# A nanobody against a helix and strand of a TfoX/Sxy protein

The site on this TfoX/Sxy family protein from Phaeodactylibacter sp. posed a mixed chemical problem. A helix bearing amides and leucines lay beside a strand with aromatic side chains, and charged groups lined the edges. A binder had to cover the greasy parts without stranding the polar ones.

Target sequence: MEKNTTFANRENYLNYILGQLSELDNFTFRKMIGGIGFFRDELMFGAIIGGKLRFRASAACAEQCGTTSYLFDEWARQSCEVPENVIEDKAVLKSWAERSIALLERGKERA

Starting nanobody: EVQLVESGGGLVQAGGSLRLSCVASGITSRHRVFAWYRQPPGNERDWVATIHSSSSMIADSVKGRFTVSRDNAKNTLYLQMNSLEPEDTATYYCWDAPDHIWGQGTLVTVSS

Each effect described here rests on a computed assessment of a predicted structure, and nothing was measured. Numbering runs sequentially along each chain, not by an antibody scheme. Each round began from the best design so far, called the reference.

## The central helix and neighboring strand

The first round changed the binder's Trp95 to His, in CDR3, where the indole had rested against target Asn15. Predicted binding held steady, and the reference stayed. His95 made no consistent contact, and binder Arg32 lost its hydrogen bond to the target's Leu24 backbone. Binder Ala97 now lay against Asn15, perhaps compensating.

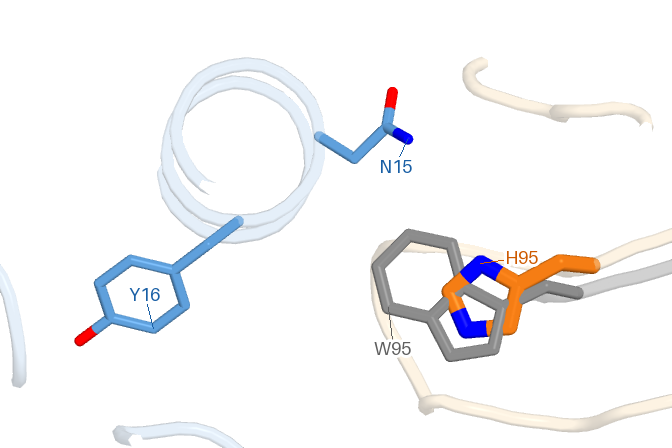
Trp95 to His near target Asn15 and Tyr16, with the old side chain gray, the new one orange and target residues blue. Throughout, dashed lines are the polar contacts of just the one model drawn; the description keeps to bonds found in a majority of the models.

Next came Met57 to Gln in CDR2. The methionine had nestled among target Leu14, Phe29 and Lys31. The variant was predicted to bind worse and was set aside. It could not be placed reliably, but an amide would plausibly suit that largely hydrocarbon patch less than a thioether.

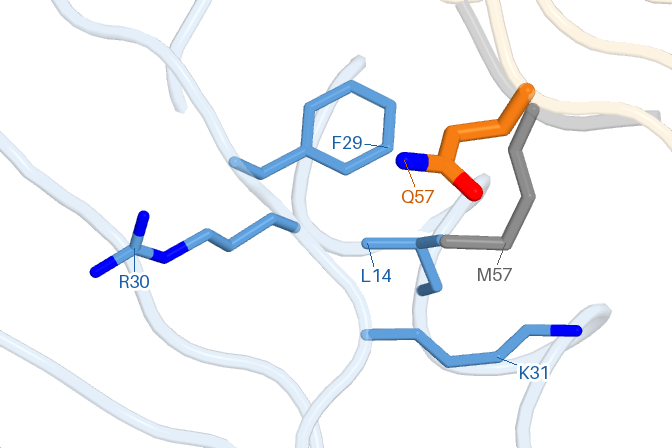
Met57 to Gln beside target Leu14, Phe29 and Lys31.

Ser53 to Asn altered a CDR2 residue with no regular partner on the target. This mutation improved modelled binding and entered the reference. Asn53 only grazed target Phe27, while binder Met57 lost touch with target Leu14, so the contacts did not explain the gain.

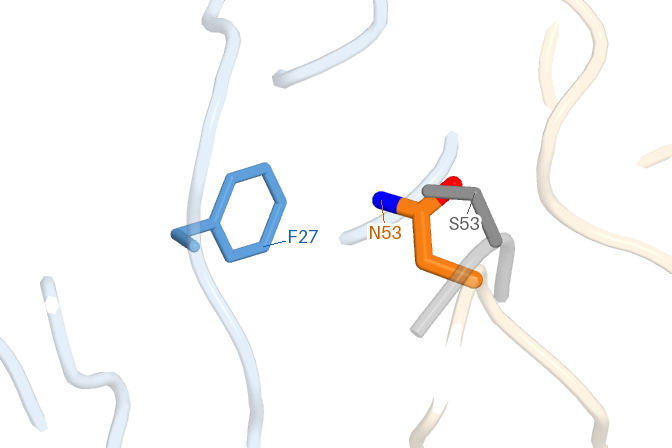
Ser53 to Asn near target Phe27.

One round combined Ala35 to Gln in CDR1 with Thr50 to Asn and Ser55 to Phe in CDR2. Ala35 had brushed target Asn15, Thr50 had hydrogen-bonded to it, and Ser55 had lain against target Phe29, bonding to its backbone. The combination was likely a large setback and was discarded. With no dependable pose, the three mutations could not be told apart here.

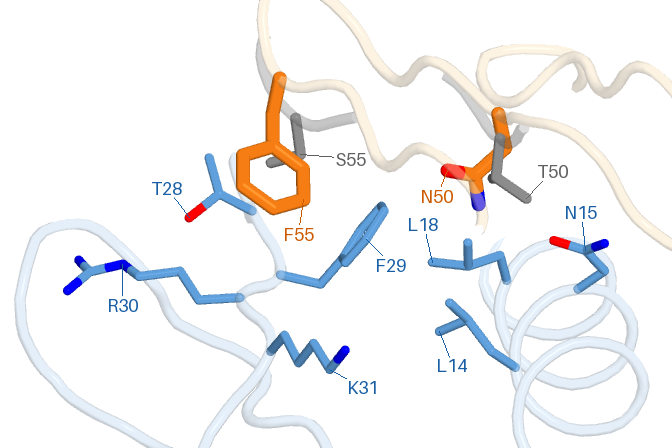
Thr50 to Asn and Ser55 to Phe, overlaid on the reference pose near target Asn15 and Phe29.

Ser55 to Gly then probed that contact with target Phe29 alone. The binder was impaired in predicted binding, and the serine was kept. Gly55 held no contact, although binder Ser54, Met57 and His100 picked up target Thr28, Leu14 and Gln20, respectively. These apparently could not replace the serine's grip on the strand.

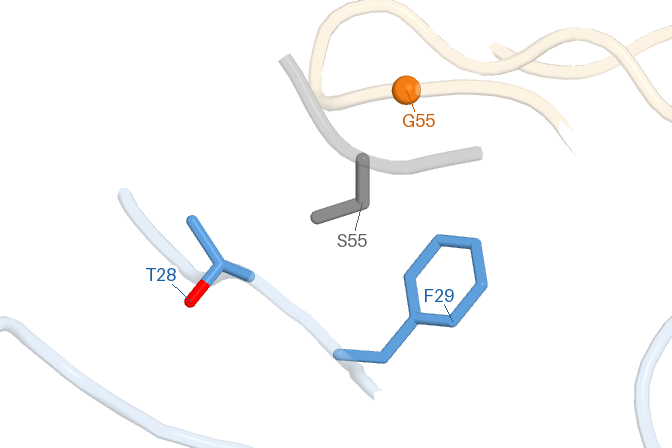
Ser55 to Gly beside target Thr28 and Phe29.

## The loops around the rim

In CDR3, Pro98 to Asp replaced a residue that sat against target Ser22 and hydrogen-bonded through its backbone to target Lys90. The variant underperformed the reference in the model and was dropped. Asp98 kept both contacts, so the cost may have lain in losing the ring's restraint on the loop.

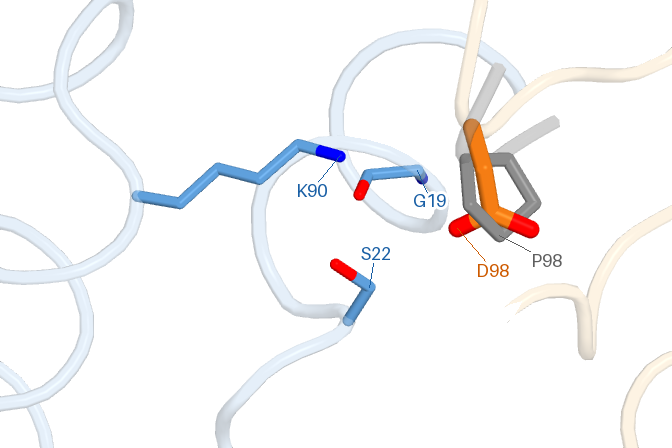
Pro98 to Asp among target Gly19, Ser22 and Lys90.

Ser56 to Gly removed a CDR2 side chain that only skimmed target Phe29. Predicted binding dropped, so Ser56 stayed. Gly56 made no lasting contact, and neighboring Ser55 lost both its packing and its hydrogen bond with Phe29. A more flexible backbone probably presented that serine less well.

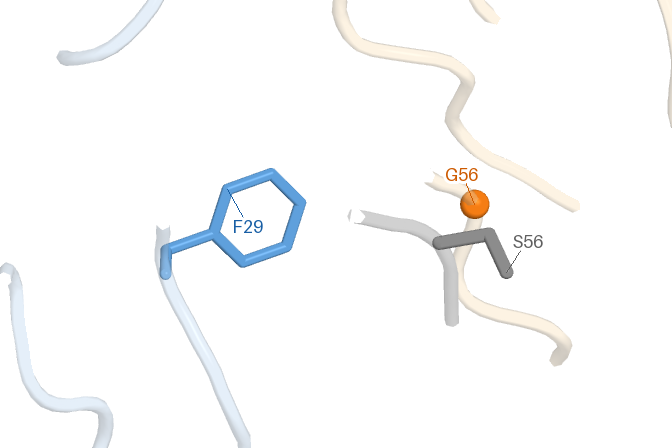
Ser56 to Gly near target Phe29.

Arg30 to Phe, in CDR1, took away a positive charge lying close to target Lys90. This binder was expected to bind worse and was not retained. Phe30 found no partner, though binder Pro98 gained contact with target Gly19. Relieving the apparent repulsion was not enough, and the contacts gave no clear reason for the loss.

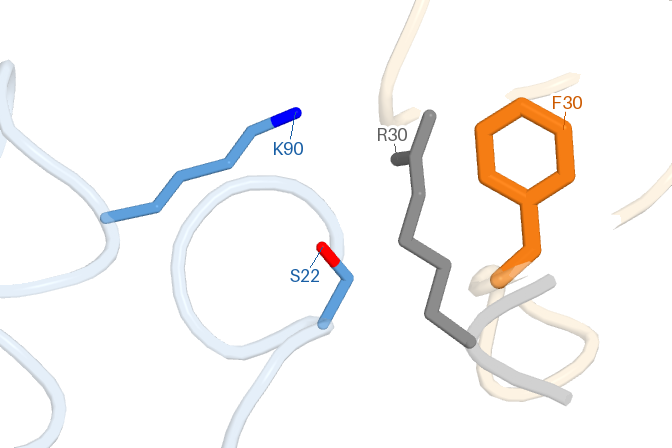
Arg30 to Phe near target Ser22 and Lys90.

Also in CDR1, Val33 to Ala trimmed a side chain resting on target Leu18. The mutation improved predicted binding and was carried forward. Ala33 still reached Leu18, and binder Pro98 settled against target Gly19, although binder Arg32 gave up its salt bridge to target Asp25. The smaller residue may have let the helix sit more snugly.

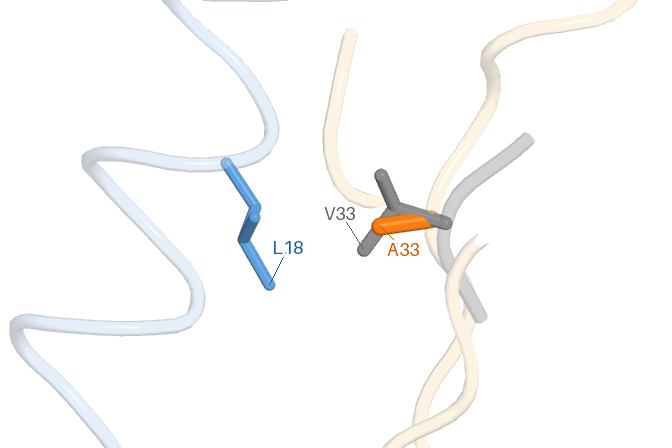
Val33 to Ala against target Leu18.

Ala35 to Tyr, Pro98 to Val and Asp99 to Glu arrived together. Ala35 had been just within reach of target Asn15, Pro98 had engaged Gly19, Ser22 and Lys90, and Asp99 had grazed Lys90. The model indicated a large setback, and the reference stood.

The binder shifted, with Tyr35 packing against Asn15 and bonding to its backbone, Val98 merely brushing Ser22 and Glu99 holding no contact. Binder Ala33 left target Leu18, and framework Tyr37 lost its hydrogen bonds to target Asn12 and Asn15. Binder Asp60 and Lys63 came near like charges on target Glu11 and Lys31. The new tyrosine contact seemed poor compensation.

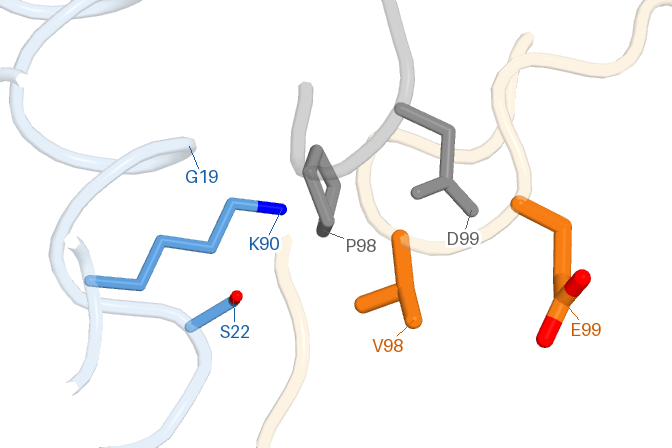
Pro98 to Val and Asp99 to Glu near target Gly19, Ser22 and Lys90.

## CDR2 and the aromatic patch

Another round joined Ser29 to Ile in CDR1, His52 to Gly in CDR2 and Ile101 to Val in CDR3. His52 had packed against target Leu18, Phe27 and Phe29, whereas Ser29 had skimmed target Ser22 and Ile101 had no regular contact. The variant was predicted to be improved and became the reference.

Gly52 only brushed Phe29, Ile29 and Val101 held no contacts, and binder Met57 now reached target Ile36. Removing the imidazole may have let CDR2 settle closer, but no variant isolated any of these mutations.

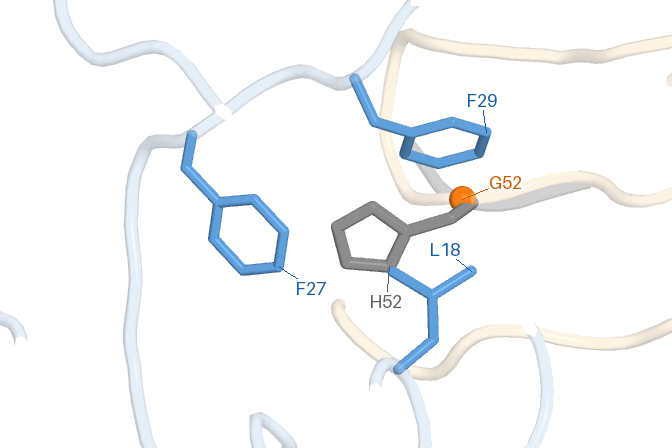
His52 to Gly beside target Leu18, Phe27 and Phe29.

Ala35 to Thr was then combined with Ser54 to Val and Ser55 to Met. Ala35 and Ser54 had lightly touched the target, at Asn15 and at Phe27 and Thr28, respectively. Ser55 had lain on Thr28 and Phe29, keeping its backbone bond. This variant fell far short of the reference in the prediction and was discarded. No trustworthy pose emerged; added bulk and the loss of Ser55's hydroxyl were both possible causes.

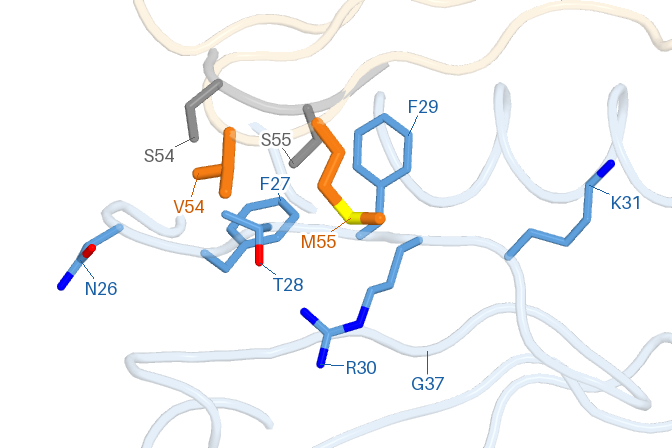
Ser55 to Met and Ser54 to Val, overlaid on the reference pose along target Phe27, Thr28 and Phe29.

Ser56 to Thr added a methyl group to the residue skimming target Phe29. Modelled binding held about level, leaving the reference unchanged. Thr56 kept that light touch, while binder Ser55 lost contact with target Thr28 but kept Phe29. Unlike glycine, threonine presumably restrained the loop well enough.

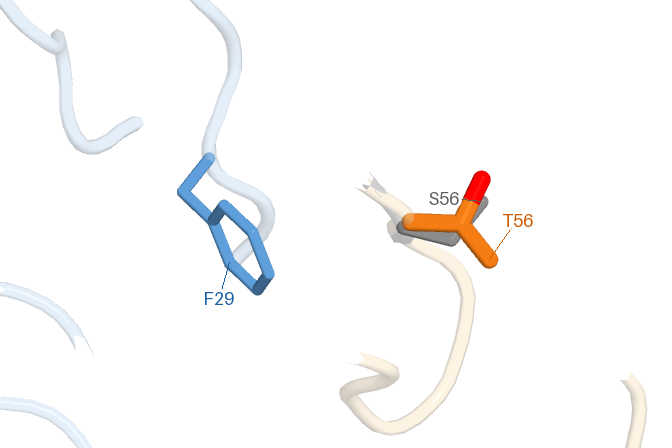
Ser56 to Thr near target Phe29.

## Along the helix face

Pro98 to Met revisited the proline against target Gly19 and Ser22, with its backbone bond to Lys90. The binder was expected to bind far worse, and proline was retained. Met98 kept only the Ser22 contact, suggesting that a flexible chain could not stand in for the compact ring.

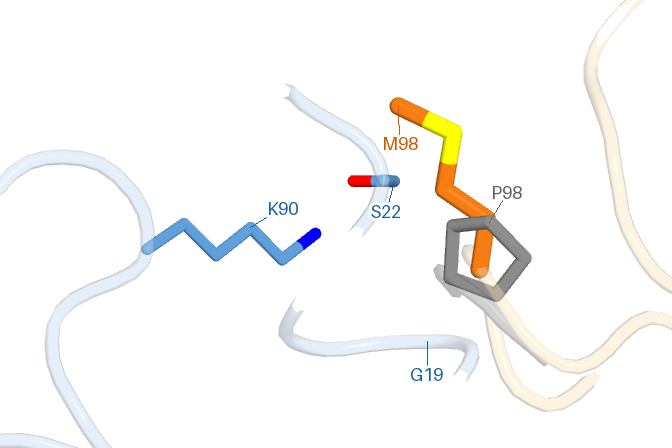
Pro98 to Met among target Gly19, Ser22 and Lys90.

Ala35 to Gln was now tested alone, at the position brushing target Asn15. It sharply impaired predicted binding and was not kept. The pose was uncertain, but there was probably little room above Asn15. This mutation could by itself have accounted for the decline when it came with Asn50 and Phe55.

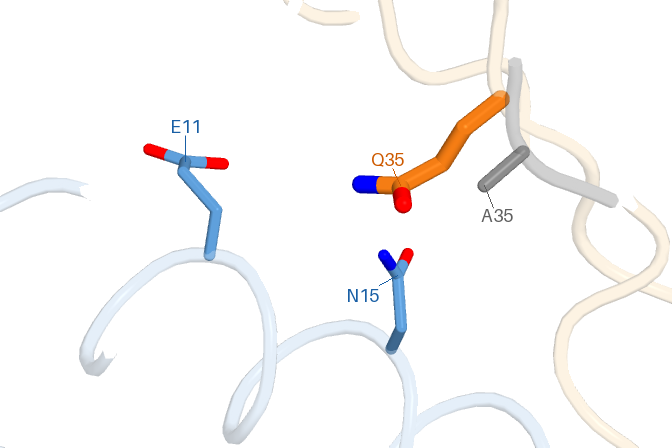
Ala35 to Gln near target Glu11 and Asn15.

Pro98 to Glu put an acid where the ring had met target Gly19 and Ser22, near Lys90. The prediction marked it a setback, and the reference stayed. Glu98 packed against and hydrogen-bonded to Ser22 and formed a salt bridge with Lys90, but lost Gly19. Both acids had fared less badly than methionine, perhaps helped by the lysine, yet neither matched proline.

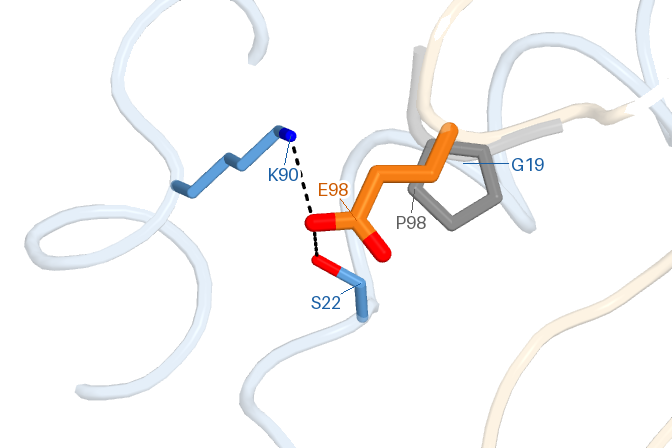
Pro98 to Glu among target Gly19, Ser22 and Lys90.

Ser54 to Gln, Ala97 to His and Pro98 to Tyr were introduced together. Ser54 had grazed target Phe27 and Thr28, Ala97 had grazed Asn15, Leu18 and Gly19, and Pro98 had held its usual contacts. Predicted binding was greatly impaired, and the set was dropped. There was no reliable pose, though aromatic rings might have crowded the helix.

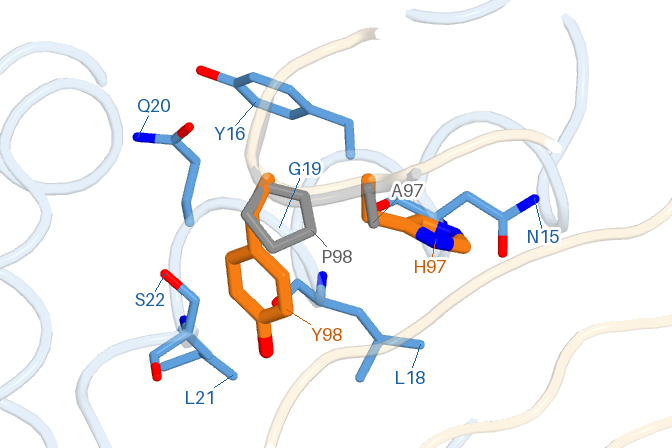
Pro98 to Tyr and Ala97 to His, overlaid on the reference pose near target Asn15, Leu18, Gly19 and Ser22.

## The interface as a whole

The best design carried Ser29 to Ile, Val33 to Ala, His52 to Gly, Ser53 to Asn and Ile101 to Val. It had a confidently modelled interface and was predicted to bind far better than the start.

Final sequence: EVQLVESGGGLVQAGGSLRLSCVASGITIRHRAFAWYRQPPGNERDWVATIGNSSSMIADSVKGRFTVSRDNAKNTLYLQMNSLEPEDTATYYCWDAPDHVWGQGTLVTVSS

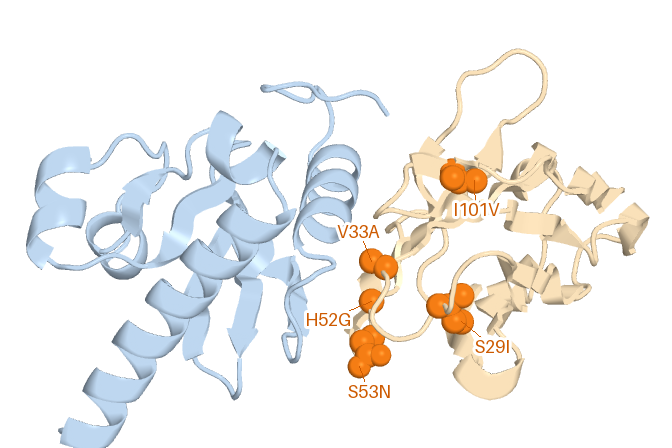
The final complex, with the target pale blue, the binder pale orange and side chains that differ from the start as orange spheres.

On the target helix, the predictions favored small or compact binder residues: Ala33 against Leu18, Ala35 near Asn15, and Pro98 over Gly19 and Ser22. Along the strand they favored a hydrophobic Met57 among Leu14, Phe29, Lys31 and Ile36, and Ser55 bonded to the Phe29 backbone, supported by serine or threonine at 56. Gly52 was favored only as part of a group.

Binder Tyr37 and Thr50 supplied hydrogen bonds to the helix asparagines, Trp47 covered target Glu11, and Asp60 paired with target Lys31, though none was tested alone. Position 95 tolerated histidine as well as tryptophan.

The predictions argued against enlarging position 35, putting an amide at 57, glycine at 55 or 56, phenylalanine at 30, and replacing Pro98, even to gain a salt bridge.